Scientist: What is the target?

Colleague: Bacterial Cas2, a CRISPR-associated endoribonuclease. The site is a set of β-strands and the loops around them.

Scientist: Here is the target sequence: MSRRFYIVSYDVTDDKRRTRVYKALLGYGDRVQYSVFCCQLNPRERVQMETRLRDEIHHDDDQVLVVDAGPVRGAQPEPEVAYVGKTWKPQPRSLVV

And the starting binder, an 84-residue minibinder: MIIIIDDDDDDDDFALELFSGAPDNIKRQLKRLFRTLIELDPNEGNILYRRLYRVLKKFVRKYGGDLEEFEKYLKEALKKAKKQ

Predicted starting complex, target first:
């Protein structure tokens, strides 16, 4: 399983939940800007990360954007978007996992 | 709690035009990513800048935006940031 580059943006209003999301994302990647992480993950790690984020957020108040920005090496693929939280329905996200 | 509750949404009307075809929650996230892009060093070696730039271009196309307007606005925003 090859690693892919993910950009993760989150907006979490509660301070305690925001700290937990931040600490969870530190296990998967690096903070690169305010509420933005860069993660290089294989498919299993990506699923683990999304599951962890789902467990930490409040689905009515919080939103996480996960963008698949392509393989760590090679050409840039089409971006895919997954949301965790408020509009949590898996869009064709089986496609992102 | 991953809802974009962002105080500066009201101050950034151009992003609403660039991503006008997107649902509102996506627009807010794309505005955040655009702001992230202009705060990054646009150095050729900055992989995050290059990847995020390509991602945003694809989203502009996907949601019916004008790529030339995106490039123009990005250039102006980067120039403004360098003056600071």
């Amino acid at each position: 399983m090859s690693r892919r580059f993910y950009i993760v943006s989150y907006d979490v209003t509660d301070d305690k939940r925001r700290t937990r999301v931040y600490k969870a994302l530190l296990g998967y990647g690096d903070r690169v800007q305010y509420s933005v992480f860069c993660c290089q993950l294989n498919p299993r790690e990506r699923v683990q990360m999304e599951t962890r984020l789902r467990d930490e957020i409040h689905h009515d108040d919080d939103q996480v954007l996960v963008v698949d920005a392509g393989p760590v090496r090679g050409a840039q693929p089409e971006p895919e978007v997954a949301y965790v939280g408020k509009t949590w329905k898996p869009q064709p996200r089986s496609l992102v996992v | 709690m991953i809802i974009i509750i962002d105080d500066d949404d009201d101050d950034d009307d151009f992003a609403l035009e660039l991503f006008s075809g997107a649902p509102d929650n996506i627009k807010r996230q794309l505005k955040r990513l655009f702001r992230t892009l202009i705060e990054l060093d646009p150095n050729e070696g900055n992989i995050l800048y290059r990847r995020l730039y390509r991602v945003l271009k694809k989203f502009v196309r996907k949601y019916g935006g004008d790529l030339e307007e995106f490039e123009k606005y990005l250039k102006e925003a980067l120039k403004k940031a360098k003056k600071q």

Colleague: All structures and effects on binding here are computed, not measured. Each variant is compared with the template, the best design so far. The starting binder has no reliable predicted placement on the target.

Scientist: Tell me whether I3T, L33M and V55Q leave predicted binding better or worse.

Colleague: Worse. The swaps fall in a binder loop, helix 2 and helix 3. Neither version docks convincingly, so contacts can't explain the drop.

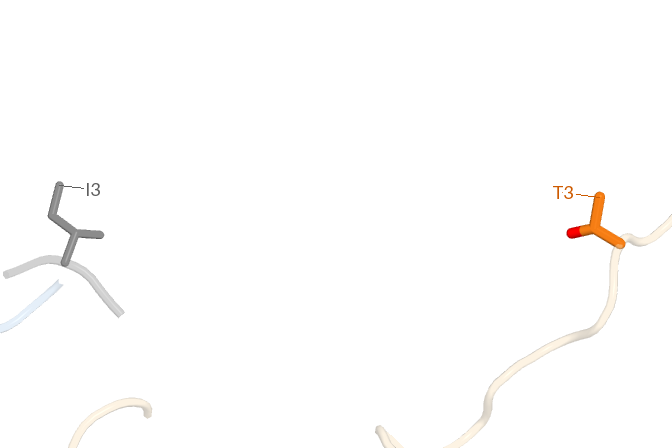
I3T, with the old binder overlaid on the new pose and no target residue near enough to draw; close-ups show old side chains gray, new ones orange and target residues blue. The close-ups each come from a single predicted structure, whose polar contacts are dashed; some don't hold up in repeat predictions, and the text doesn't count them.

Scientist: Is predicted binding lost with N25I and I26M?

Colleague: No, it's about the same. This part of helix 2 becomes more hydrophobic, but the binder still has no settled position.

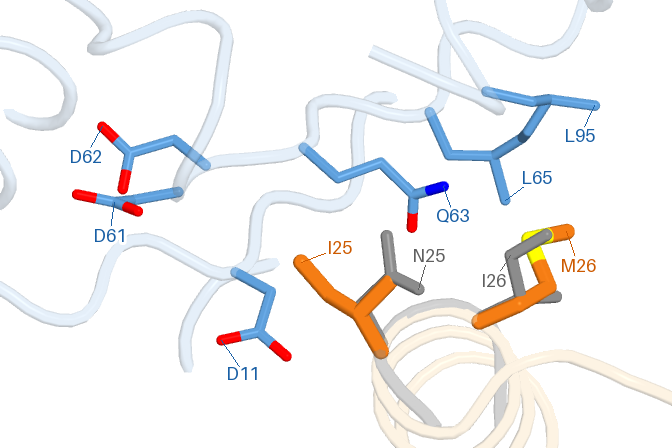
N25I and I26M near target D11, Q63 and L65, with the old binder overlaid on the new pose.

Scientist: Should I expect I26M, E39N and V55R to leave binding intact, or change it?

Colleague: Expect a change for the worse. Helix 2 loses an acid and helix 3 gains a base, but without a trustworthy pose the cause is unclear.

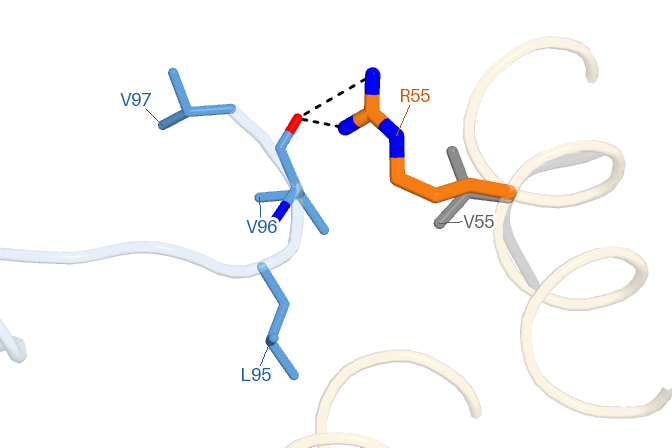
V55R near target L95, V96 and V97, with the old binder overlaid on the new pose.

Scientist: True or false: Q29I with T36M changes predicted binding very little.

Colleague: False; it deteriorates. Two polar side chains on helix 2 turn hydrophobic, and the docking remains too uncertain to interpret.

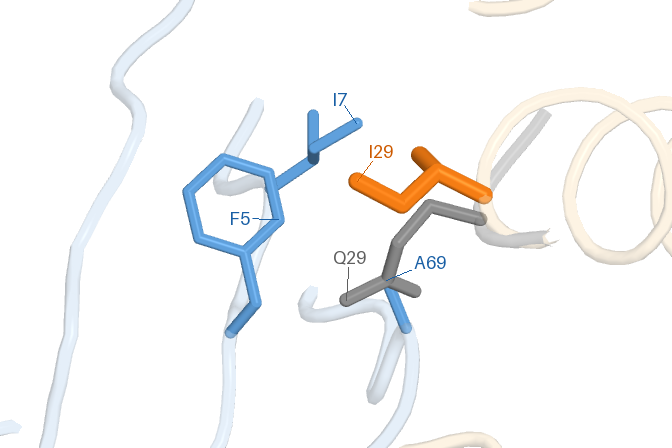
Q29I near target F5, I7 and A69, with the old binder overlaid on the new pose.

Scientist: I'm deciding whether to order the M1R, I26V variant. Is it predicted to bind better or worse?

Colleague: Neither, it's about the same. A charged first residue and a smaller side chain in helix 2 leave the placement unresolved. The starting design remains the template.

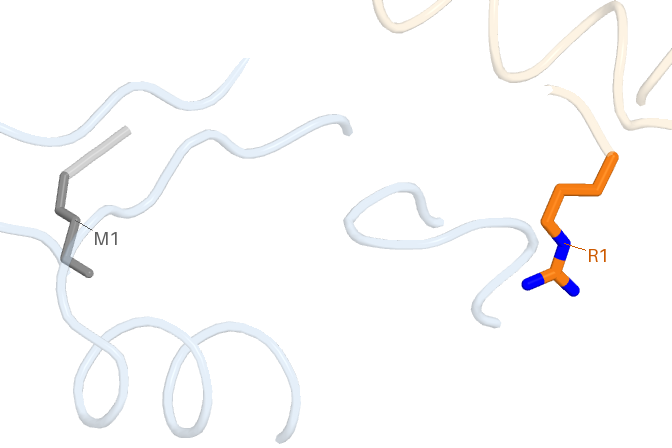
M1R, with the old binder overlaid on the new pose and no target residue near enough to draw.

Scientist: Quick sanity check on T36A with K58W: gain, loss, or wash?

Colleague: A large predicted gain, and a well-defined pose appears. On binder helix 2, A36 sits against target Q33. On helix 3, W58 lies against target E78, P79 and V81. Tryptophan's broad ring plausibly covers proline and valine better than lysine can, while alanine may let its helix approach closely. The swaps come together, so neither gets sole credit. This becomes the template.

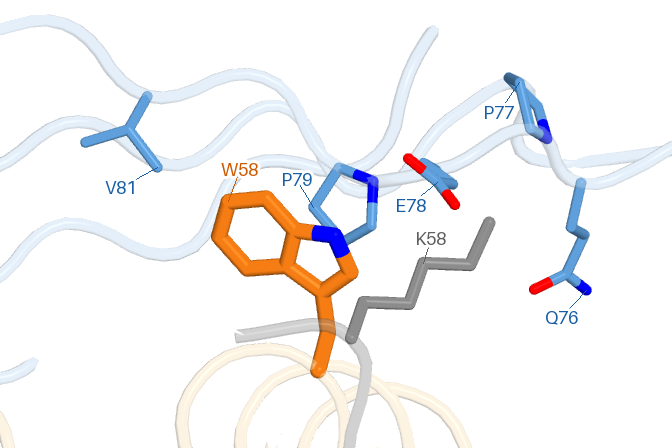
K58W beside target E78, P79 and V81.

Scientist: Tell me whether R28I and R51L make predicted binding better or worse than this template's.

Colleague: Much worse. Binder R28, on helix 2, loses its salt bridge to target D11. Binder R51, on helix 3, rests against target F5, V72 and Q76, hydrogen-bonding to Q76 and the backbone of P71 and V72. Leucine keeps only F5. Binder L48 and V55 also lose touch with target F5 and I7, respectively. Hydrophobic replacements apparently can't do these arginines' polar work.

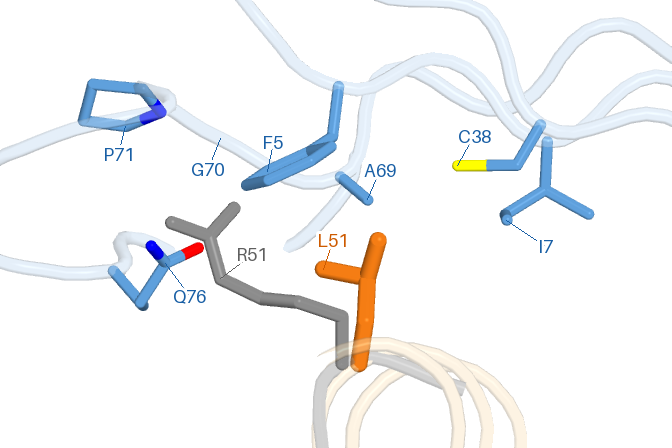
R51L among target F5, P71 and Q76.

Scientist: Is binding lost with Q29E, L48F and F59W?

Colleague: Yes, the prediction declines sharply, and the pose becomes unreliable. In the template, binder Q29 hydrogen-bonds to target S9 and Q63, beside D11. Glutamate may be repelled by that acid. On helix 3, L48 meets target F5, V32 and C38, and F59 meets V67 and V81, where larger rings might not fit.

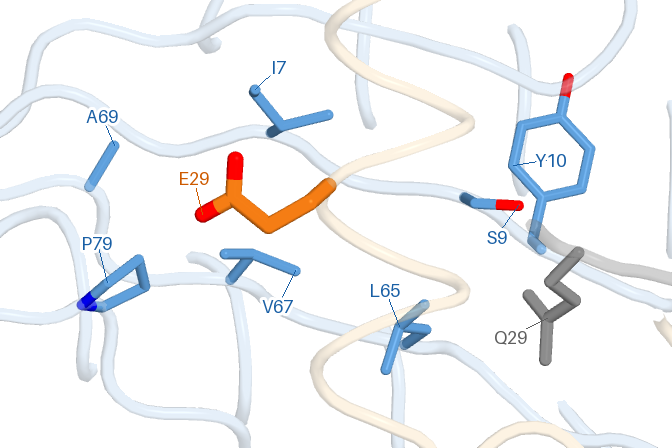
Q29E near target S9, Y10 and L65, with the variant overlaid on the earlier pose.

Scientist: Should I expect R51I and W58I to leave binding intact?

Colleague: No, expect it to be far worse, with no dependable pose. Isoleucine offers neither R51's hydrogen bonds to the target loop nor W58's wide surface over target P79 and V81. Either loss could be responsible.

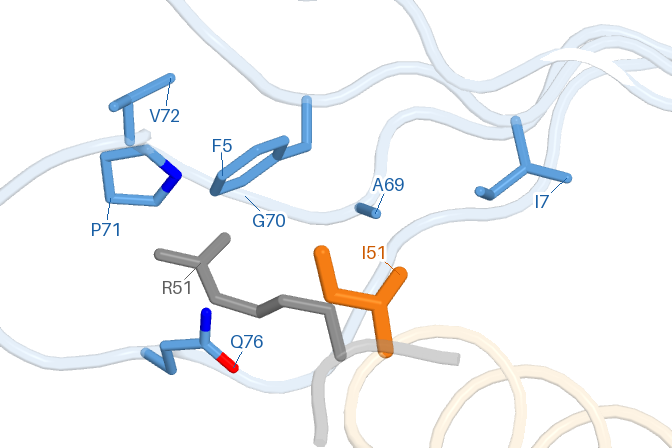
R51I near target F5, P71, V72 and Q76.

Scientist: True or false: P23W, L33R and F59L barely change predicted binding.

Colleague: False; it deteriorates greatly, and the docking turns uncertain. In the template, binder loop residue P23 touches target W88, L33 touches V36, and F59 covers V67 and V81. Added bulk, a charge beside valine or a smaller side chain could each spoil this hydrophobic fit.

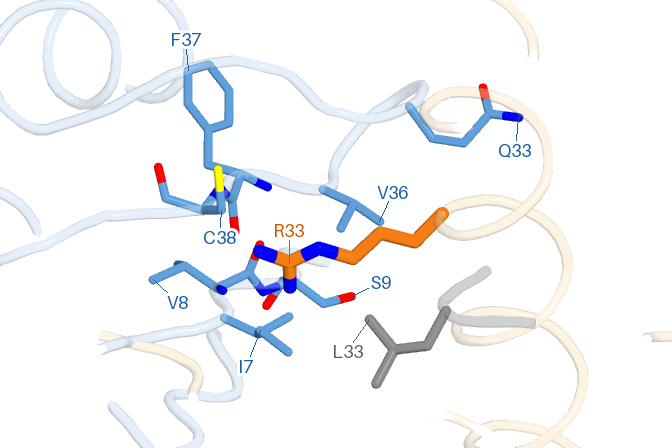
L33R near target Q33, V36 and C38, with the variant overlaid on the earlier pose.

Scientist: Suppose I order Q29L with R54D. Is it expected to bind better or worse?

Colleague: Much worse, and the binder shifts. Binder L29 still touches target S9 and L65, and adds Y10, but lacks glutamine's hydrogen bonds. On helix 3, R54 donates hydrogen bonds to the backbone of target Q76 and P77, whereas aspartate merely grazes Q76. Binder L48 and R51 lose contacts too. The missing polar links probably loosen both helices.

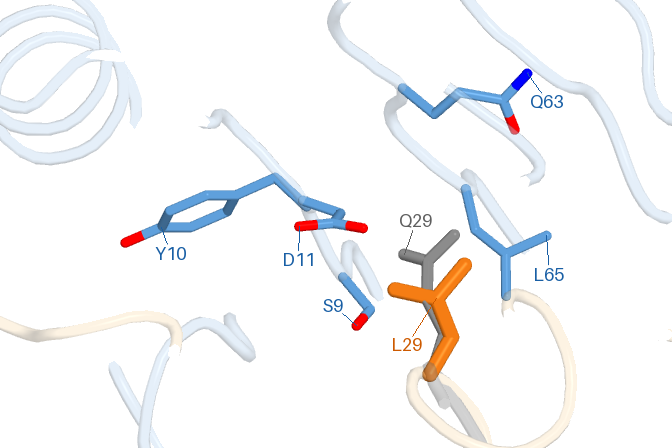
Q29L among target S9, Y10, Q63 and L65.

Scientist: Quick check on N25S, Q29F and L48M: gain, loss, or wash?

Colleague: A large predicted loss, with no credible placement. Binder N25 hydrogen-bonds to target Q63 and touches W88, which serine may not reach. Phenylalanine can't reproduce Q29's hydrogen bonds, and methionine may fit L48's hydrophobic patch differently. Their effects can't be separated.

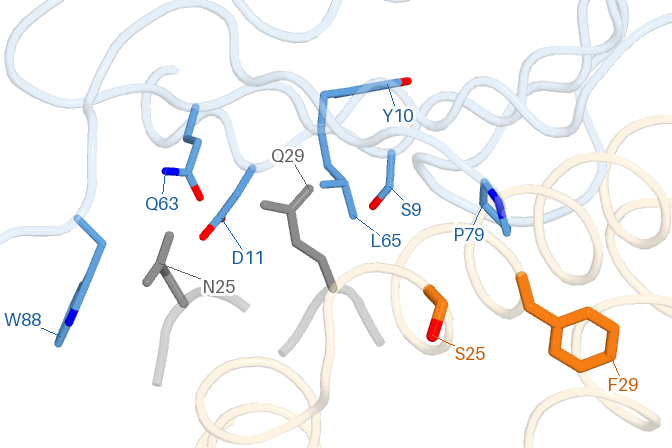
Q29F and N25S near target S9, Q63 and W88, with the variant overlaid on the earlier pose.

Scientist: Tell me whether I26T and L52E leave modelled binding better or worse.

Colleague: Far worse, and the pose is in doubt. Binder I26 leans on target Y83, and L52, on helix 3, on target I7. Both swaps make a hydrophobic contact polar, and burying glutamate against isoleucine is likely costly.

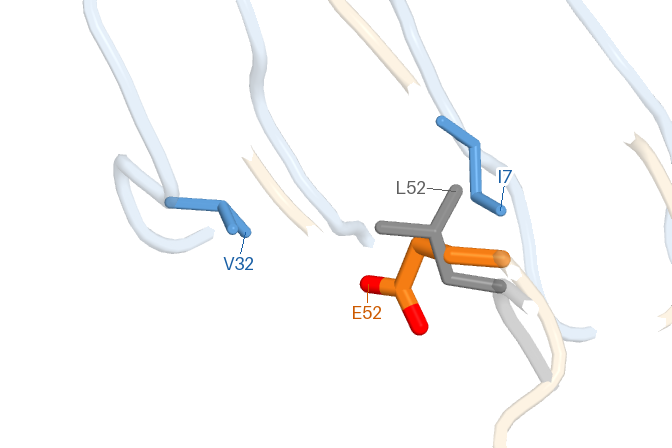
L52E near target I7 and V32, with the variant overlaid on the earlier pose.

Scientist: Is predicted binding lost with R51F and R54A?

Colleague: Yes, it declines steeply, and the binder no longer docks reliably. Both arginines hydrogen-bond to the target's loop backbone, which neither replacement side chain can do. Leucine, isoleucine and phenylalanine at binder position 51 all accompany losses, suggesting hydrophobic bulk isn't enough, though none is tested alone.

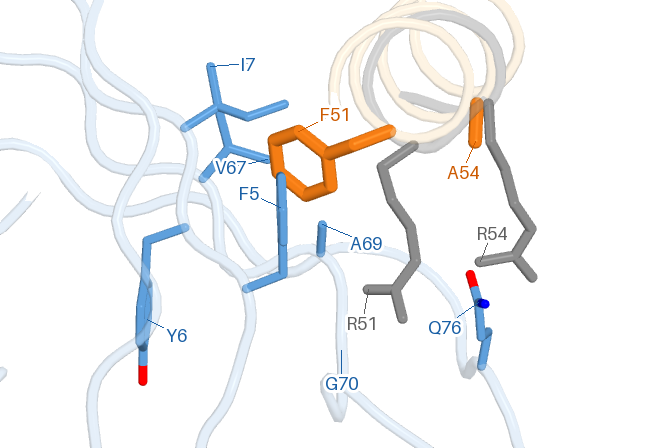
R51F and R54A near target F5, G70 and Q76, with the variant overlaid on the earlier pose.

Scientist: Should I expect N25P and I26L to leave binding intact, or change it?

Colleague: Expect a change for the better. Binder P25 gives up asparagine's hydrogen bond to target Q63 but stays against W88. L26 trades isoleucine's contact with target Y83 for L65 and W88. Leucine may fit that hydrophobic patch better, and proline may steady the start of helix 2. Both go into the template.

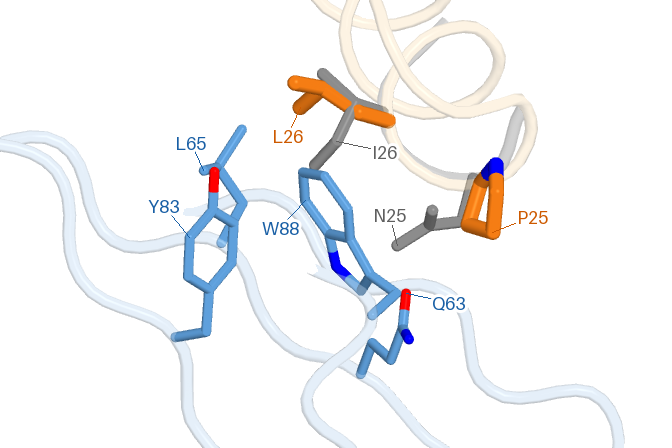
I26L and N25P among target Q63, L65, Y83 and W88.

Scientist: True or false: L16N, E17K and Q29H change predicted binding very little.

Colleague: False; it improves. Binder positions 16 and 17, on helix 1, make no lasting target contact before or after. In the current template, Q29 hydrogen-bonds to target S9 and the Y10 backbone, and touches L65. H29 bonds to S9's side chain and backbone and to Q63, with Y10, D11 and L65 also against it. Binder R51 meanwhile loses hydrogen bonds to the backbone of target A69 and G70. Histidine's mix of a flat ring and polar nitrogens plausibly helps, though the helix 1 swaps could contribute indirectly. All three carry forward.

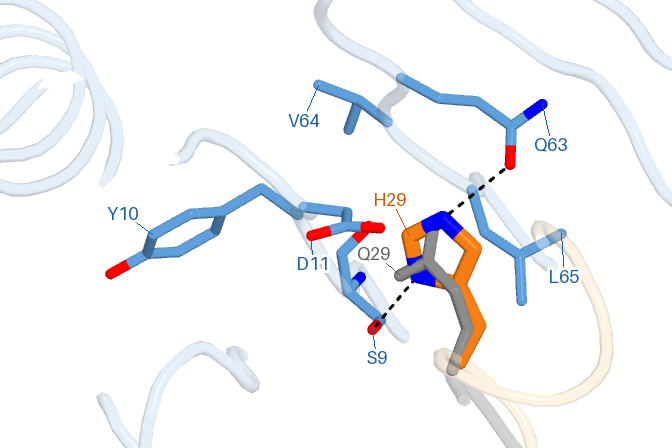
Q29H among target S9, Y10, D11, Q63 and L65.

Scientist: I'm considering ordering R32A with K79E. Is predicted binding better or worse?

Colleague: Neither, it's about the same. Binder R32, on helix 2, forms a salt bridge with target D11 and a hydrogen bond to the Y10 backbone. Alanine only brushes target S9, Q33, S35 and V36. Binder position 79, on helix 4, has no steady target contact either way. New contacts may compensate: binder A36 reaches target V32, and R51 regains the A69 backbone. The template stays.

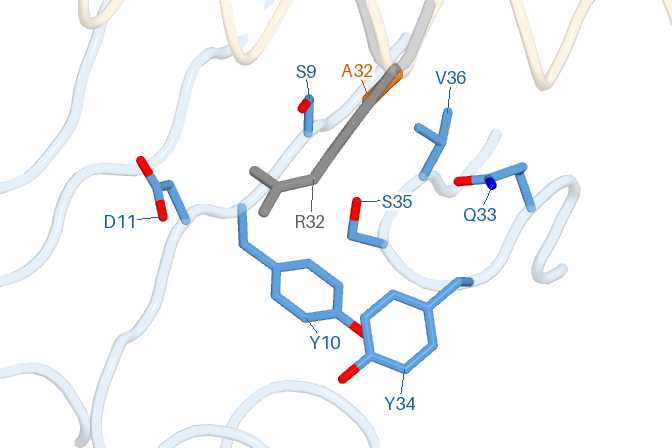
R32A near target Y10, D11, Q33 and V36.

Scientist: Which design is best overall?

Colleague: The one carrying L16N, E17K, N25P, I26L, Q29H, T36A and K58W. It is predicted to bind far better than the start, with a well-defined interface.

Its sequence is: MIIIIDDDDDDDDFANKLFSGAPDPLKRHLKRLFRALIELDPNEGNILYRRLYRVLKWFVRKYGGDLEEFEKYLKEALKKAKKQ

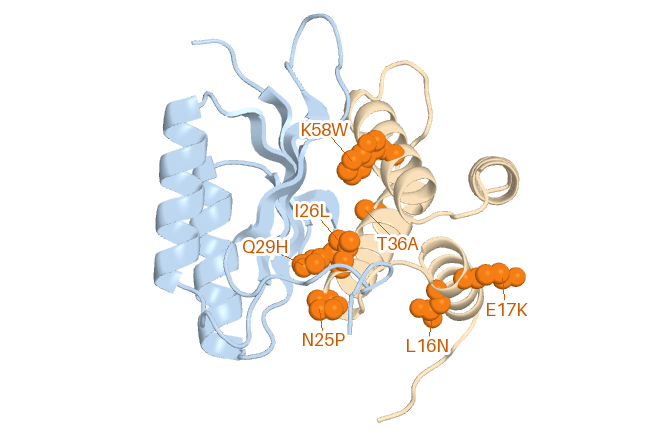
The final complex, with the target pale blue, the binder pale orange and side chains that differ from the start as orange spheres.

Scientist: So what does this target want from a binder?

Colleague: The predictions favor two helices with hydrophobic contacts framed by polar ones, though combined swaps leave individual roles inferred. On binder helix 3, they favor aliphatic L48, L52 and V55 over the target patch around F5, I7 and V32, and aromatic W58 and F59 around target V81. Arginines at binder positions 51 and 54 supply hydrogen bonds to the target's loop backbone.

On helix 2, they favor P25 and L26 by target W88, a hydrogen-bonding histidine at 29 by target S9 and Q63, leucine at 33 and a small residue at 36. Binder R28 and R32 pair with target D11, though R32 looks dispensable. The predictions argue against charges at the hydrophobic contacts, acidic or purely hydrophobic side chains at binder position 29, and replacing the arginines at 51 and 54 with side chains that can't donate hydrogen bonds.